The target is a DUF86 domain-containing protein from Planctomycetota.

Target sequence: MPRSEAQRLQDMRDACERIAGFLAGMDVDAFRADQRTIRAVLYDLVVLGEAAKGISPETRARFPHVPWKAVAGMKDVATHQYHGIMLELVWETVTVRVPELLRALT

Starting nanobody, with each chain numbered sequentially as shown: QVQLQESGGGLVQAGGSLRLSCAASGSISSIEIMGWYRQAPGKEREFVAGISSDGRTYYADSVKGRFTISRDNDTVYLQMNSLKPEDTAVYYCAASEDFYGLFFGLDVYWGQGTQVTVSS

Here is the predicted structure of the unmutated complex.
């Protein structure tokens, strides 16, 4: 059964909170070396992107500070090779953009 | 529409430097990120460097520390130092309205390309 928009918004908030928990106390060098954390984060980026893609333009307008296009694109970050530039992109996404997103959704 | 015009390619010896320029014109107010790709013969086009509208820069590992991307208004530059024969490729200017689109080559405006050849 398809999830409601309210459930999709909650899925987004929950994924942001899980990502923050995974990264607690971690710097980029520790992140690069931690395959389990990388994979956990990539999974929740898919959750974020898929949930955001399911949010209507009307509902998106109620959260004008959420960069909906960029959030929906986060799933693409997770579906490509994540070493080199892709790993830097993942790190920036989860340490800068995801916390900003959580604040905008709360 | 967005039009991109590259310049600055050429032949250079290993260890040398080149500076590429890309002038953007047209409907450029919606561009969120600009950058460079390159394609060597028989290889896939690959990301080299990007600069977002907020000034953040991104580099492929193979060029980090050697290449510098910068932006002045509608012109993006790629300063290429310590060039290696492996850097030989056609370099394409790229622009996207979507920040992530540039990194995956999706919904990207492309330039015509400029040849860079690094001899040993």
């Amino acid at each position: 059964m398809p999830r409601s928009e309210a459930q999709r918004l909650q899925d987004m908030r929950d994924a942001c909170e899980r990502i923050a928990g995974f990264l607690a106390g971690m710097d980029v060098d520790a992140f690069r070396a931690d395959q389990r954390t990388i994979r956990a984060v990539l999974y929740d980026l898919v959750v974020l992107g898929e949930a955001a893609k399911g949010i209507s333009p009307e509902t998106r307008a109620r959260f004008p500070h959420v960069p909906w296009k960029a959030v929906a694109g986060m799933k693409d970050v997770a579906t490509h090779q994540y070493h080199g530039i892709m790993l830097e992109l993942v790190w920036e996404t989860v340490t800068v953009r995801v916390p900003e997103l959580l604040r905008a959704l709360t | 529409q967005v039009q991109l015009q590259e310049s600055g390619g050429g032949l250079v010896q290993a260890g040398g430097s080149l500076r590429l320029s890309c002038a953007a014109s047209g409907s450029i107010s919606s561009i969120e990120i600009m950058g460079w790709y390159r394609q060597a013969p028989g290889k896939e086009r690959e990301f080299v460097a990007g600069i977002s509208s907020d000034g953040r820069t991104y580099y492929a590992d193979s060029v980090k520390g050697r290449f510098t991307i910068s932006r002045d208004n509608d012109t993006v530059y790629l300063q290429m130092n310590s060039l290696k024969p492996e850097d030989t490729a056609v370099y394409y200017c790229a622009a996207s309205e979507d920040f992530y689109g540039l990194f995956f080559g999706l919904d990207v405006y492309w330039g015509q390309g400029t040849q860079v050849t690094v001899s040993s």

All structures and binding effects here are computed, not measured.

## Round 1: I28T, D98E, F104I, L106R

The starting binder takes I28T in CDR1 and D98E, F104I and L106R in CDR3. Of the old residues, only Phe104 has steady contacts, with target Asp76, Val77, His80 and Met86. Engineered into this design, the mutations are predicted to tighten binding, and the variant becomes the incumbent.

Binder Arg106 forms a salt bridge with target Asp76, Glu98 reaches target Lys69, and Ile104 keeps target Asp76 and His80. Thr28 makes no lasting contact. Better charge pairing plausibly helps, though this round isolates no single mutation.

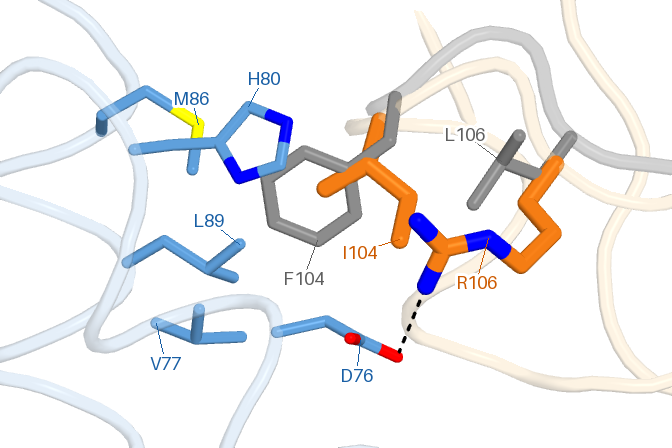
F104I and L106R beside target Asp76, Val77, His80 and Met86, with old side chains gray, new ones orange and target residues blue. The close-ups each come from a single predicted structure, whose polar contacts are dashed; the text follows the consensus of the predictions, so the two can differ.

## Round 2: R56M

Binder Arg56, in CDR2, sits near the similarly charged target Arg97. For the modelled complex, R56M is an affinity-neutral change, and the incumbent stays. Met56 only grazes target Glu92, so it may relieve some repulsion while offering little of its own.

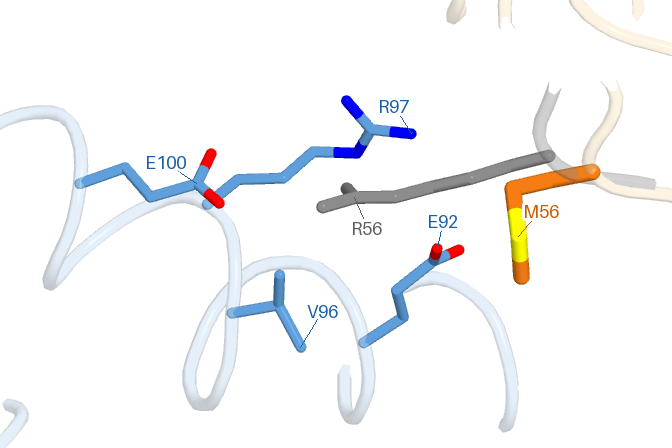
R56M with target Glu92, Val96, Arg97 and Glu100.

## Round 3: R106S

Binder Arg106 pairs with target Asp76. The R106S substitution reduces predicted affinity and is dropped. Serine, short and uncharged, finds no steady partner, which suggests that the salt bridge contributes to binding.

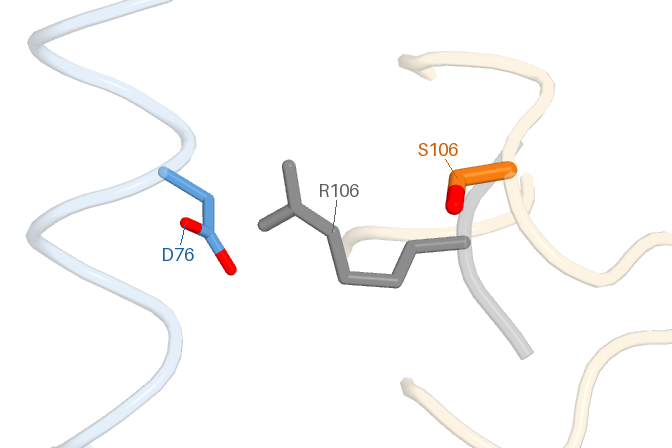
R106S with target Asp76.

## Round 4: Y100A

Binder Tyr100, in CDR3, lies against target Ala70, Gly73, Met74, Val77 and Leu89 and hydrogen-bonds to Thr93. When Y100A is introduced, the complex is predicted to be much weaker, so tyrosine stays. The variant cannot be placed reliably on the target. A methyl group probably leaves this largely nonpolar helical surface uncovered, and it cannot supply the hydrogen bond.

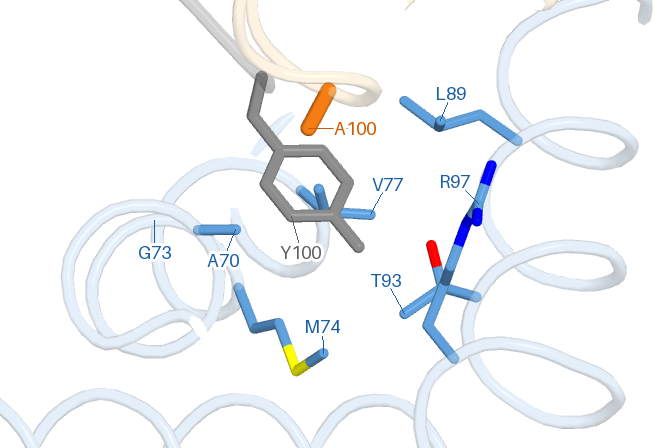
Y100A with target Ala70, Gly73, Met74, Val77, Leu89 and Thr93.

## Round 5: R56F, Y58M, Y59F, Y100S

Y100S comes with R56F, Y58M and Y59F in CDR2. Binder Tyr58 hydrogen-bonds to target Glu92 and Arg97, Tyr59 brushes target Ile85, and Arg56 and Tyr100 sit as before. After these mutations, the binder is expected to lose affinity relative to the incumbent, which stays.

The binder shifts, setting Phe56 against target Ala70 and Arg97 and Met58 against target Leu89, while Ser100 makes only glancing contact. Binder Glu32 gains a salt bridge to target Lys69, but binder Phe99 leaves target Leu89 and Arg97. The new arrangement seems to compensate only in part.

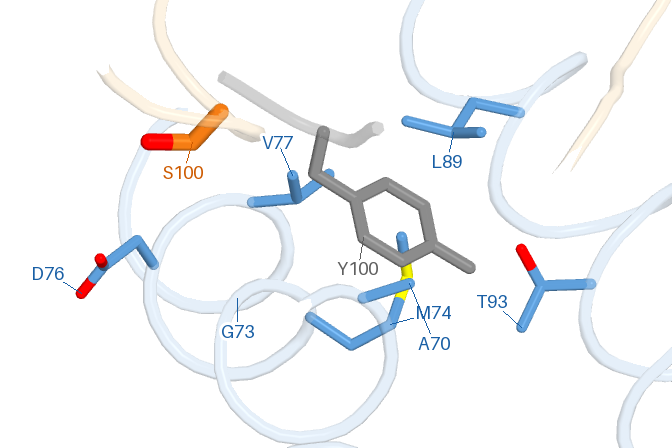
Y100S with target Gly73, Met74, Asp76, Val77 and Thr93.

## Round 6: F99Y, F103V

In the binder's CDR3, Phe99 and Phe103 both rest on target Leu89, and Phe99 also meets target Arg97. The F99Y/F103V variant is predicted to bind far less avidly than the incumbent and is set aside. No dependable binding geometry emerges. The added hydroxyl, the smaller valine or both may spoil the nonpolar fit.

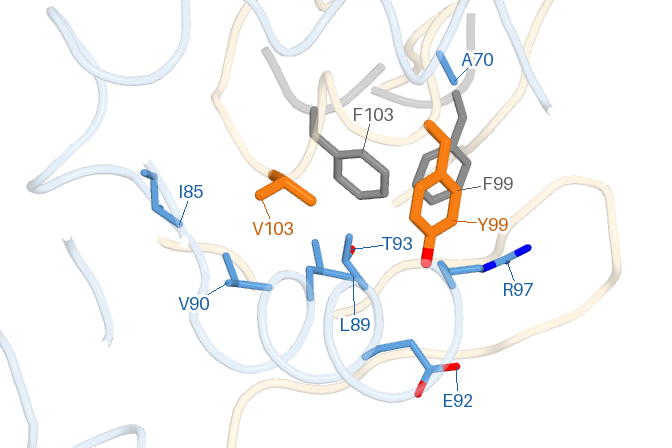
F99Y and F103V with target Ile85, Leu89, Thr93 and Arg97.

## Round 7: G101A

Binder Gly101, in CDR3, has no stable contact with the target. Engineered into the incumbent, G101A tightens predicted binding and is carried forward. Alanine has no steady partner either, so contacts do not explain the gain. It may restrict the loop's flexibility.

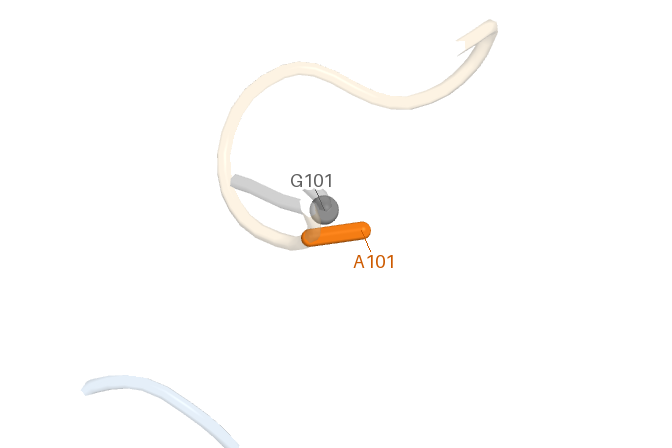
G101A, with no target residue close enough to draw.

## Round 8: Y58D, F99L

Binder Tyr58 hydrogen-bonds to target Glu92 and Arg97, while Phe99 lies on target Leu89 and Arg97. For the modelled complex, Y58D with F99L is a strongly affinity-reducing change, and neither is kept. The variant's position is uncertain. Aspartate might repel target Glu92, and leucine lacks the ring's broad face, but the effects cannot be separated.

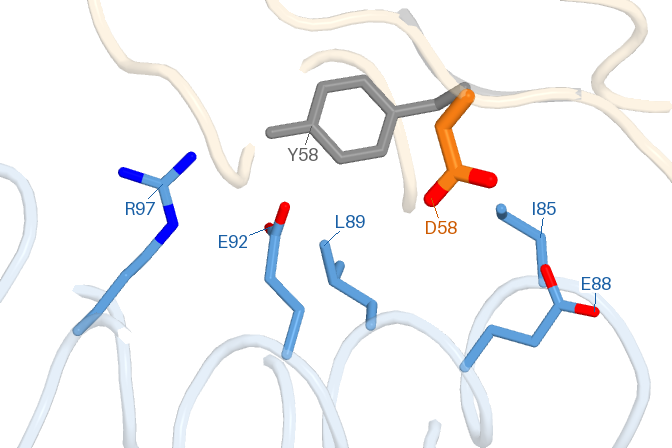
Y58D, overlaid on the earlier design's pose, with target Ile85, Leu89, Glu92 and Arg97.

## Round 9: Y58V, Y59I, Y100I, F103K

These mutations replace binder Tyr58 at target Glu92 and Arg97, the peripheral Tyr59, Tyr100 on the patch around target Met74, and Phe103 on target Ile85 and Leu89. Together, Y58V, Y59I, Y100I and F103K sharply reduce predicted affinity, and the incumbent stands. With no trustworthy structure, lost ring packing, lost hydrogen bonds and a charge on nonpolar surface all remain possible causes.

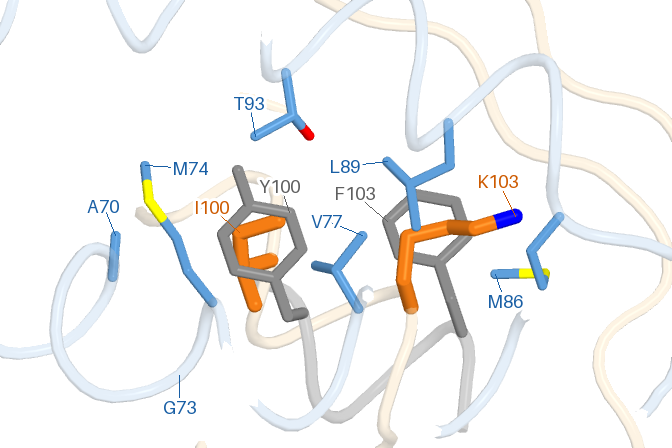
Y100I and F103K with target Met74, Val77, Met86, Leu89 and Thr93.

## Round 10: R56Y, F99L, Y100W, F103L

Binder Arg56 now forms a salt bridge with target Glu100, near target Arg97, while binder Phe99, Tyr100 and Phe103 surround target Leu89. When R56Y, F99L, Y100W and F103L are introduced, the computed complex is much weaker, and all are discarded. No clear binding mode is found. The replacements are all largely hydrophobic, which suggests that shape matters as well as nonpolar character.

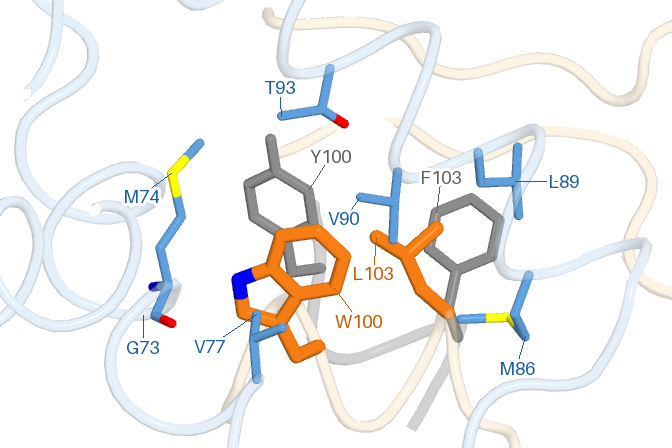
Y100W and F103L with target Met74, Val77, Met86, Leu89 and Thr93.

## Round 11: D54S, L102F

Neither binder Asp54 in CDR2 nor Leu102 in CDR3 touches the target consistently. After D54S and L102F, the binder shows a predicted gain in affinity and becomes the new incumbent.

The new residues also lack steady contacts, so the effect is probably indirect. Elsewhere, binder Arg56 settles against target Glu92, Tyr58 reaches target Ile85, and Glu98 forms a salt bridge with target Lys69, while Tyr100 loses target Ala70. Neither mutation can be credited alone.

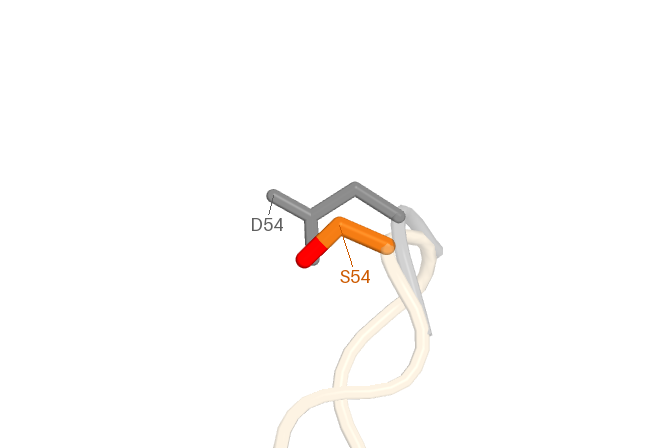
D54S, with no target residue near enough to show.

## Round 12: Y100P

Binder Tyr100 covers target Gly73, Met74 and Val77 and still hydrogen-bonds to Thr93. The Y100P variant is expected to bind far less avidly than the incumbent and is dropped. Its placement is unresolved. Proline removes both ring and hydroxyl, and may also distort the CDR3 backbone.

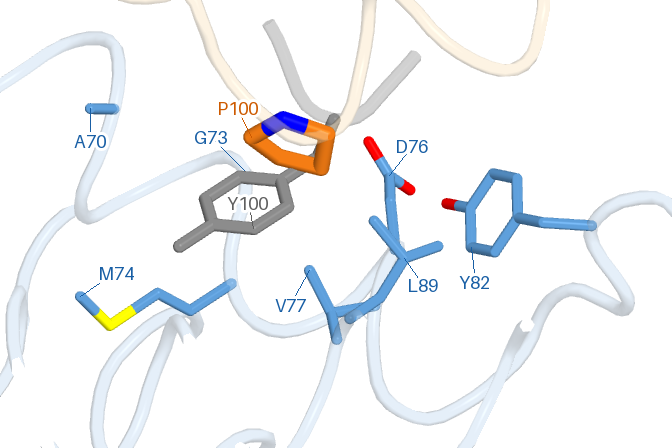
Y100P with target Gly73, Met74, Val77 and Leu89.

## Round 13: Y58F

Binder Tyr58 lies against target Ile85, Leu89 and Glu92 and hydrogen-bonds to that glutamate. Engineered into the incumbent, Y58F greatly loosens predicted binding, so tyrosine stays.

Phe58 keeps target Ile85 and Leu89 but loses Glu92. Packing also lapses between binder Arg56 and target Glu92, and between binder Phe99 and target Arg97. Since only a hydroxyl is removed, its hydrogen bond probably helps organize this side of the interface.

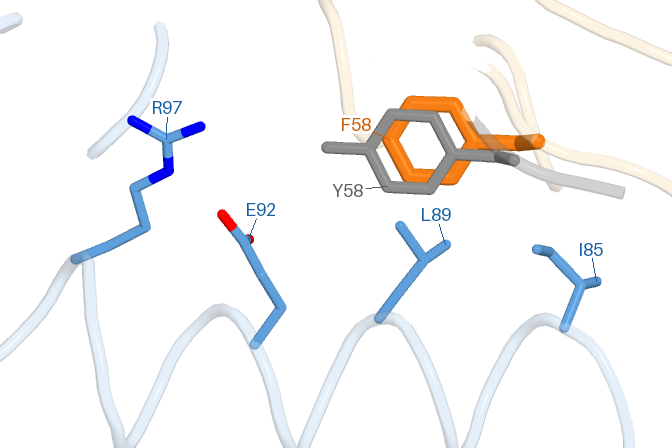
Y58F with target Ile85, Leu89, Glu92 and Arg97.

## Round 14: Y59S, F99M, Y100F, I104S

Binder Tyr59 skims target Ile85 and Glu88, Phe99 meets target Leu89 and Arg97, Tyr100 hydrogen-bonds to target Thr93, and Ile104 touches target Asp76 and Met86. For the modelled complex, combining Y59S, F99M, Y100F and I104S is a strongly affinity-reducing change, and the incumbent remains.

Phe100 packs broadly but lacks the hydrogen bond, Met99 keeps only target Leu89, and both serines make slight contact. The salt bridge from binder Lys64 to target Glu88 also disappears. Any of these losses could contribute.

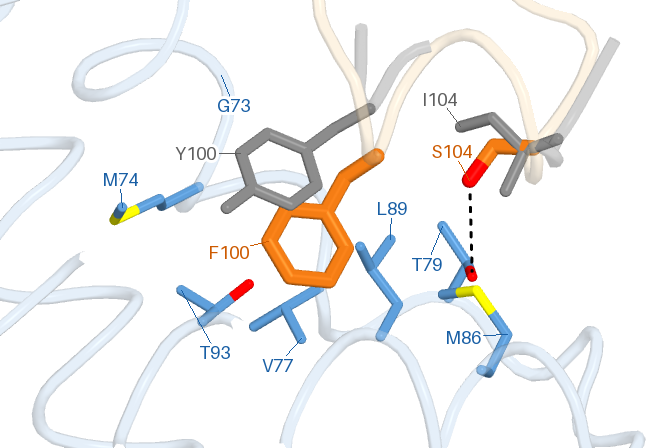
Y100F and I104S with target Met74, Val77, Thr79, Met86 and Thr93.

## Round 15: Y59V

Binder Tyr59 has only marginal contact with target Ile85 and Glu88. The Y59V substitution is neutral with respect to predicted affinity and is not adopted. Valine still brushes target Ile85, and the ring appears dispensable at this edge position.

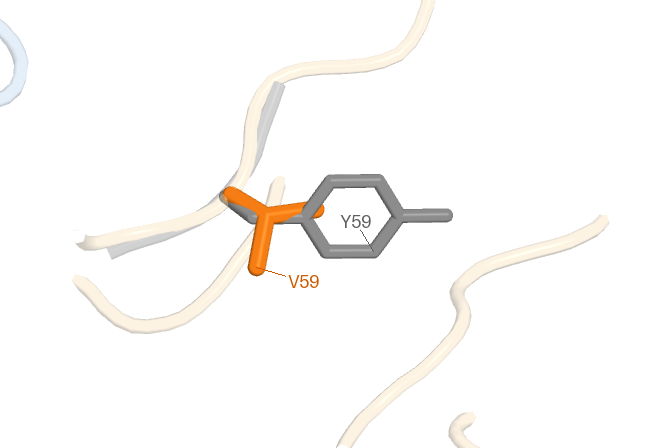
Y59V, with no target residue within drawing range.

## Round 16: Y58K, F103I

Binder Tyr58 and Phe103 share target Ile85 and Leu89, and Tyr58 also engages target Glu92. When Y58K and F103I are introduced, the complex is predicted to be much weaker, and the pair is rejected. The new contacts cannot be assigned reliably. Lysine could in principle pair with the glutamate, but that apparently does not make up for the missing rings.

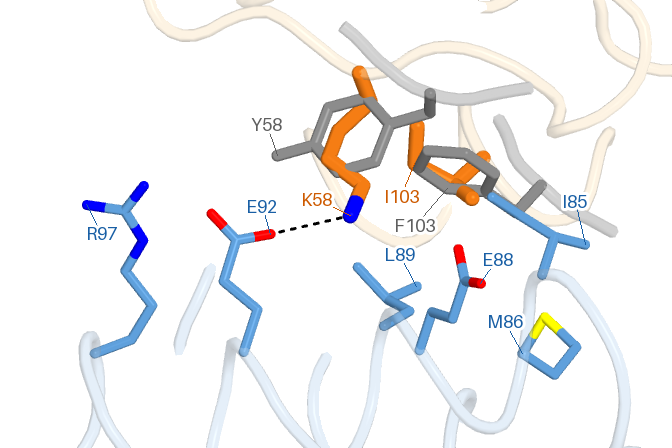
Y58K and F103I with target Ile85, Met86, Leu89 and Glu92.

## Round 17: R56G, E97D, Y100F, I104F

Binder Arg56 and Glu97 form salt bridges with target Glu92 and Lys69, respectively. Tyr100 hydrogen-bonds to target Thr93, and Ile104 rests on target Asp76 and Met86. After R56G, E97D, Y100F and I104F, the binder shows a large computed loss in affinity, leaving the incumbent in place.

Gly56 and Asp97 lose their partners, Phe104 meets target Asp76 and His80, and Phe100 packs without the hydrogen bond. The missing polar interactions are a plausible cause, though Y100F is not isolated here.

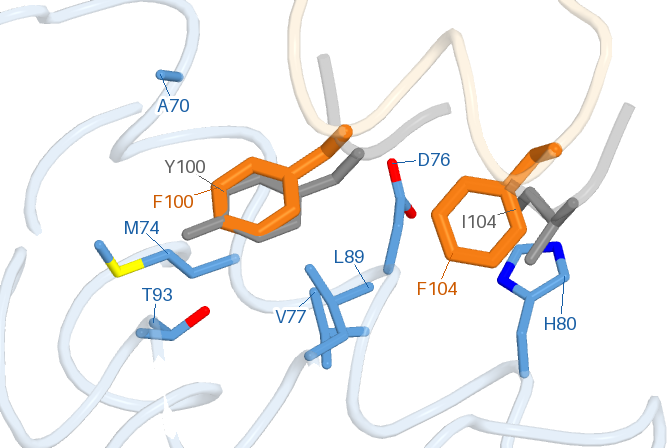
Y100F and I104F with target Met74, Asp76, Val77, His80 and Thr93.

## Round 18: I104D

Binder Ile104 sits against target Asp76 and Met86. The I104D variant is predicted to bind far less avidly than the incumbent and is not kept. Asp104 merely grazes target Thr79. Binder Tyr58 also loses target Ile85, and Glu98 its salt bridge to target Lys69. A carboxylate here probably sacrifices nonpolar packing and is repelled by target Asp76.

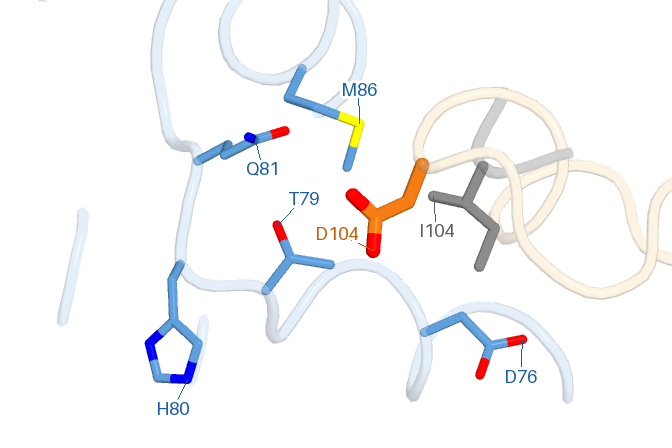
I104D with target Asp76, Thr79, His80 and Met86.

## Round 19: S53D, E97D, A101S, I104F

Binder Ser53, in CDR2, has no steady partner. Glu97 pairs with target Lys69, Ala101 skims target Asp76, and Ile104 contacts target Asp76 and Met86. Engineered into the incumbent, S53D, E97D, A101S and I104F loosen predicted binding and are dropped.

Phe104 spreads over target Asp76, Val77, His80 and Met86, while Asp53 and Ser101 make no lasting contact. The shorter Asp97 hardly reaches target Lys69, and that lost salt bridge may be part of the cause.

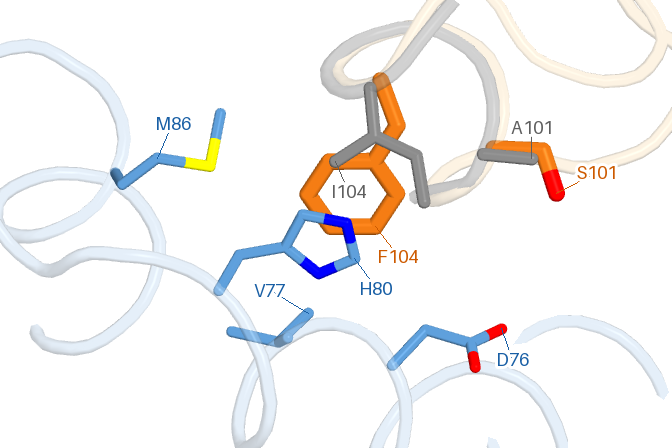
I104F and A101S with target Asp76, Val77, His80 and Met86.

## The final design

The best design is the incumbent from round 11, carrying I28T, D54S, D98E, G101A, L102F, F104I and L106R. It is predicted to bind far better than the start, with a confidently modelled interface.

Final sequence: QVQLQESGGGLVQAGGSLRLSCAASGSTSSIEIMGWYRQAPGKEREFVAGISSSGRTYYADSVKGRFTISRDNDTVYLQMNSLKPEDTAVYYCAASEEFYAFFIGRDVYWGQGTQVTVSS

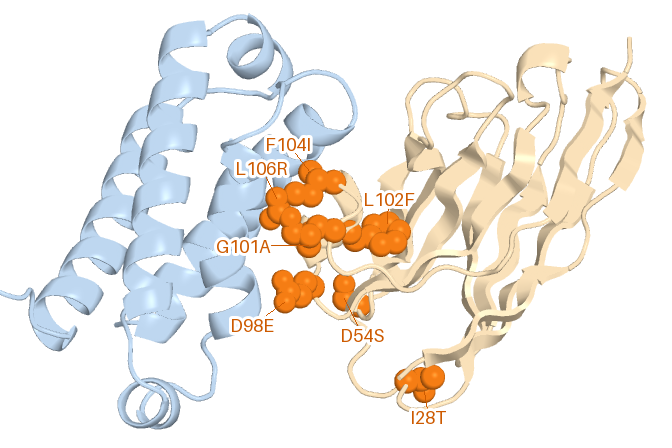
The final complex, with the target pale blue, the binder pale orange and side chains that differ from the start as orange spheres.

## What this target wants

The predictions favor an aromatic core on the target's helices. Binder Tyr100 covers target Gly73, Met74 and Val77 and hydrogen-bonds to Thr93, while binder Tyr58, Phe99 and Phe103 gather around target Leu89. Single mutations support both tyrosines, and specifically the Tyr58 hydroxyl directed at target Glu92. Evidence for the two phenylalanines and the Tyr100 hydroxyl comes only from combined mutations.

Around that core, the predictions favor complementary charges: binder Arg106 for target Asp76, Glu97 and Glu98 for target Lys69, and framework Lys64 for target Glu88. Of these, only Arg106 is tested alone. Binder position 104 suits a hydrophobic side chain such as isoleucine. Ala101 and the Ser54/Phe102 pair help without steady contacts, while Met56 and Val59 are tolerated where tried.

The changes to avoid, by these predictions, are removing the hydroxyl at binder position 58, putting alanine or proline at 100, swapping core rings for aliphatic or charged groups, shortening Arg106 to serine, and placing an acid at 104 beside target Asp76.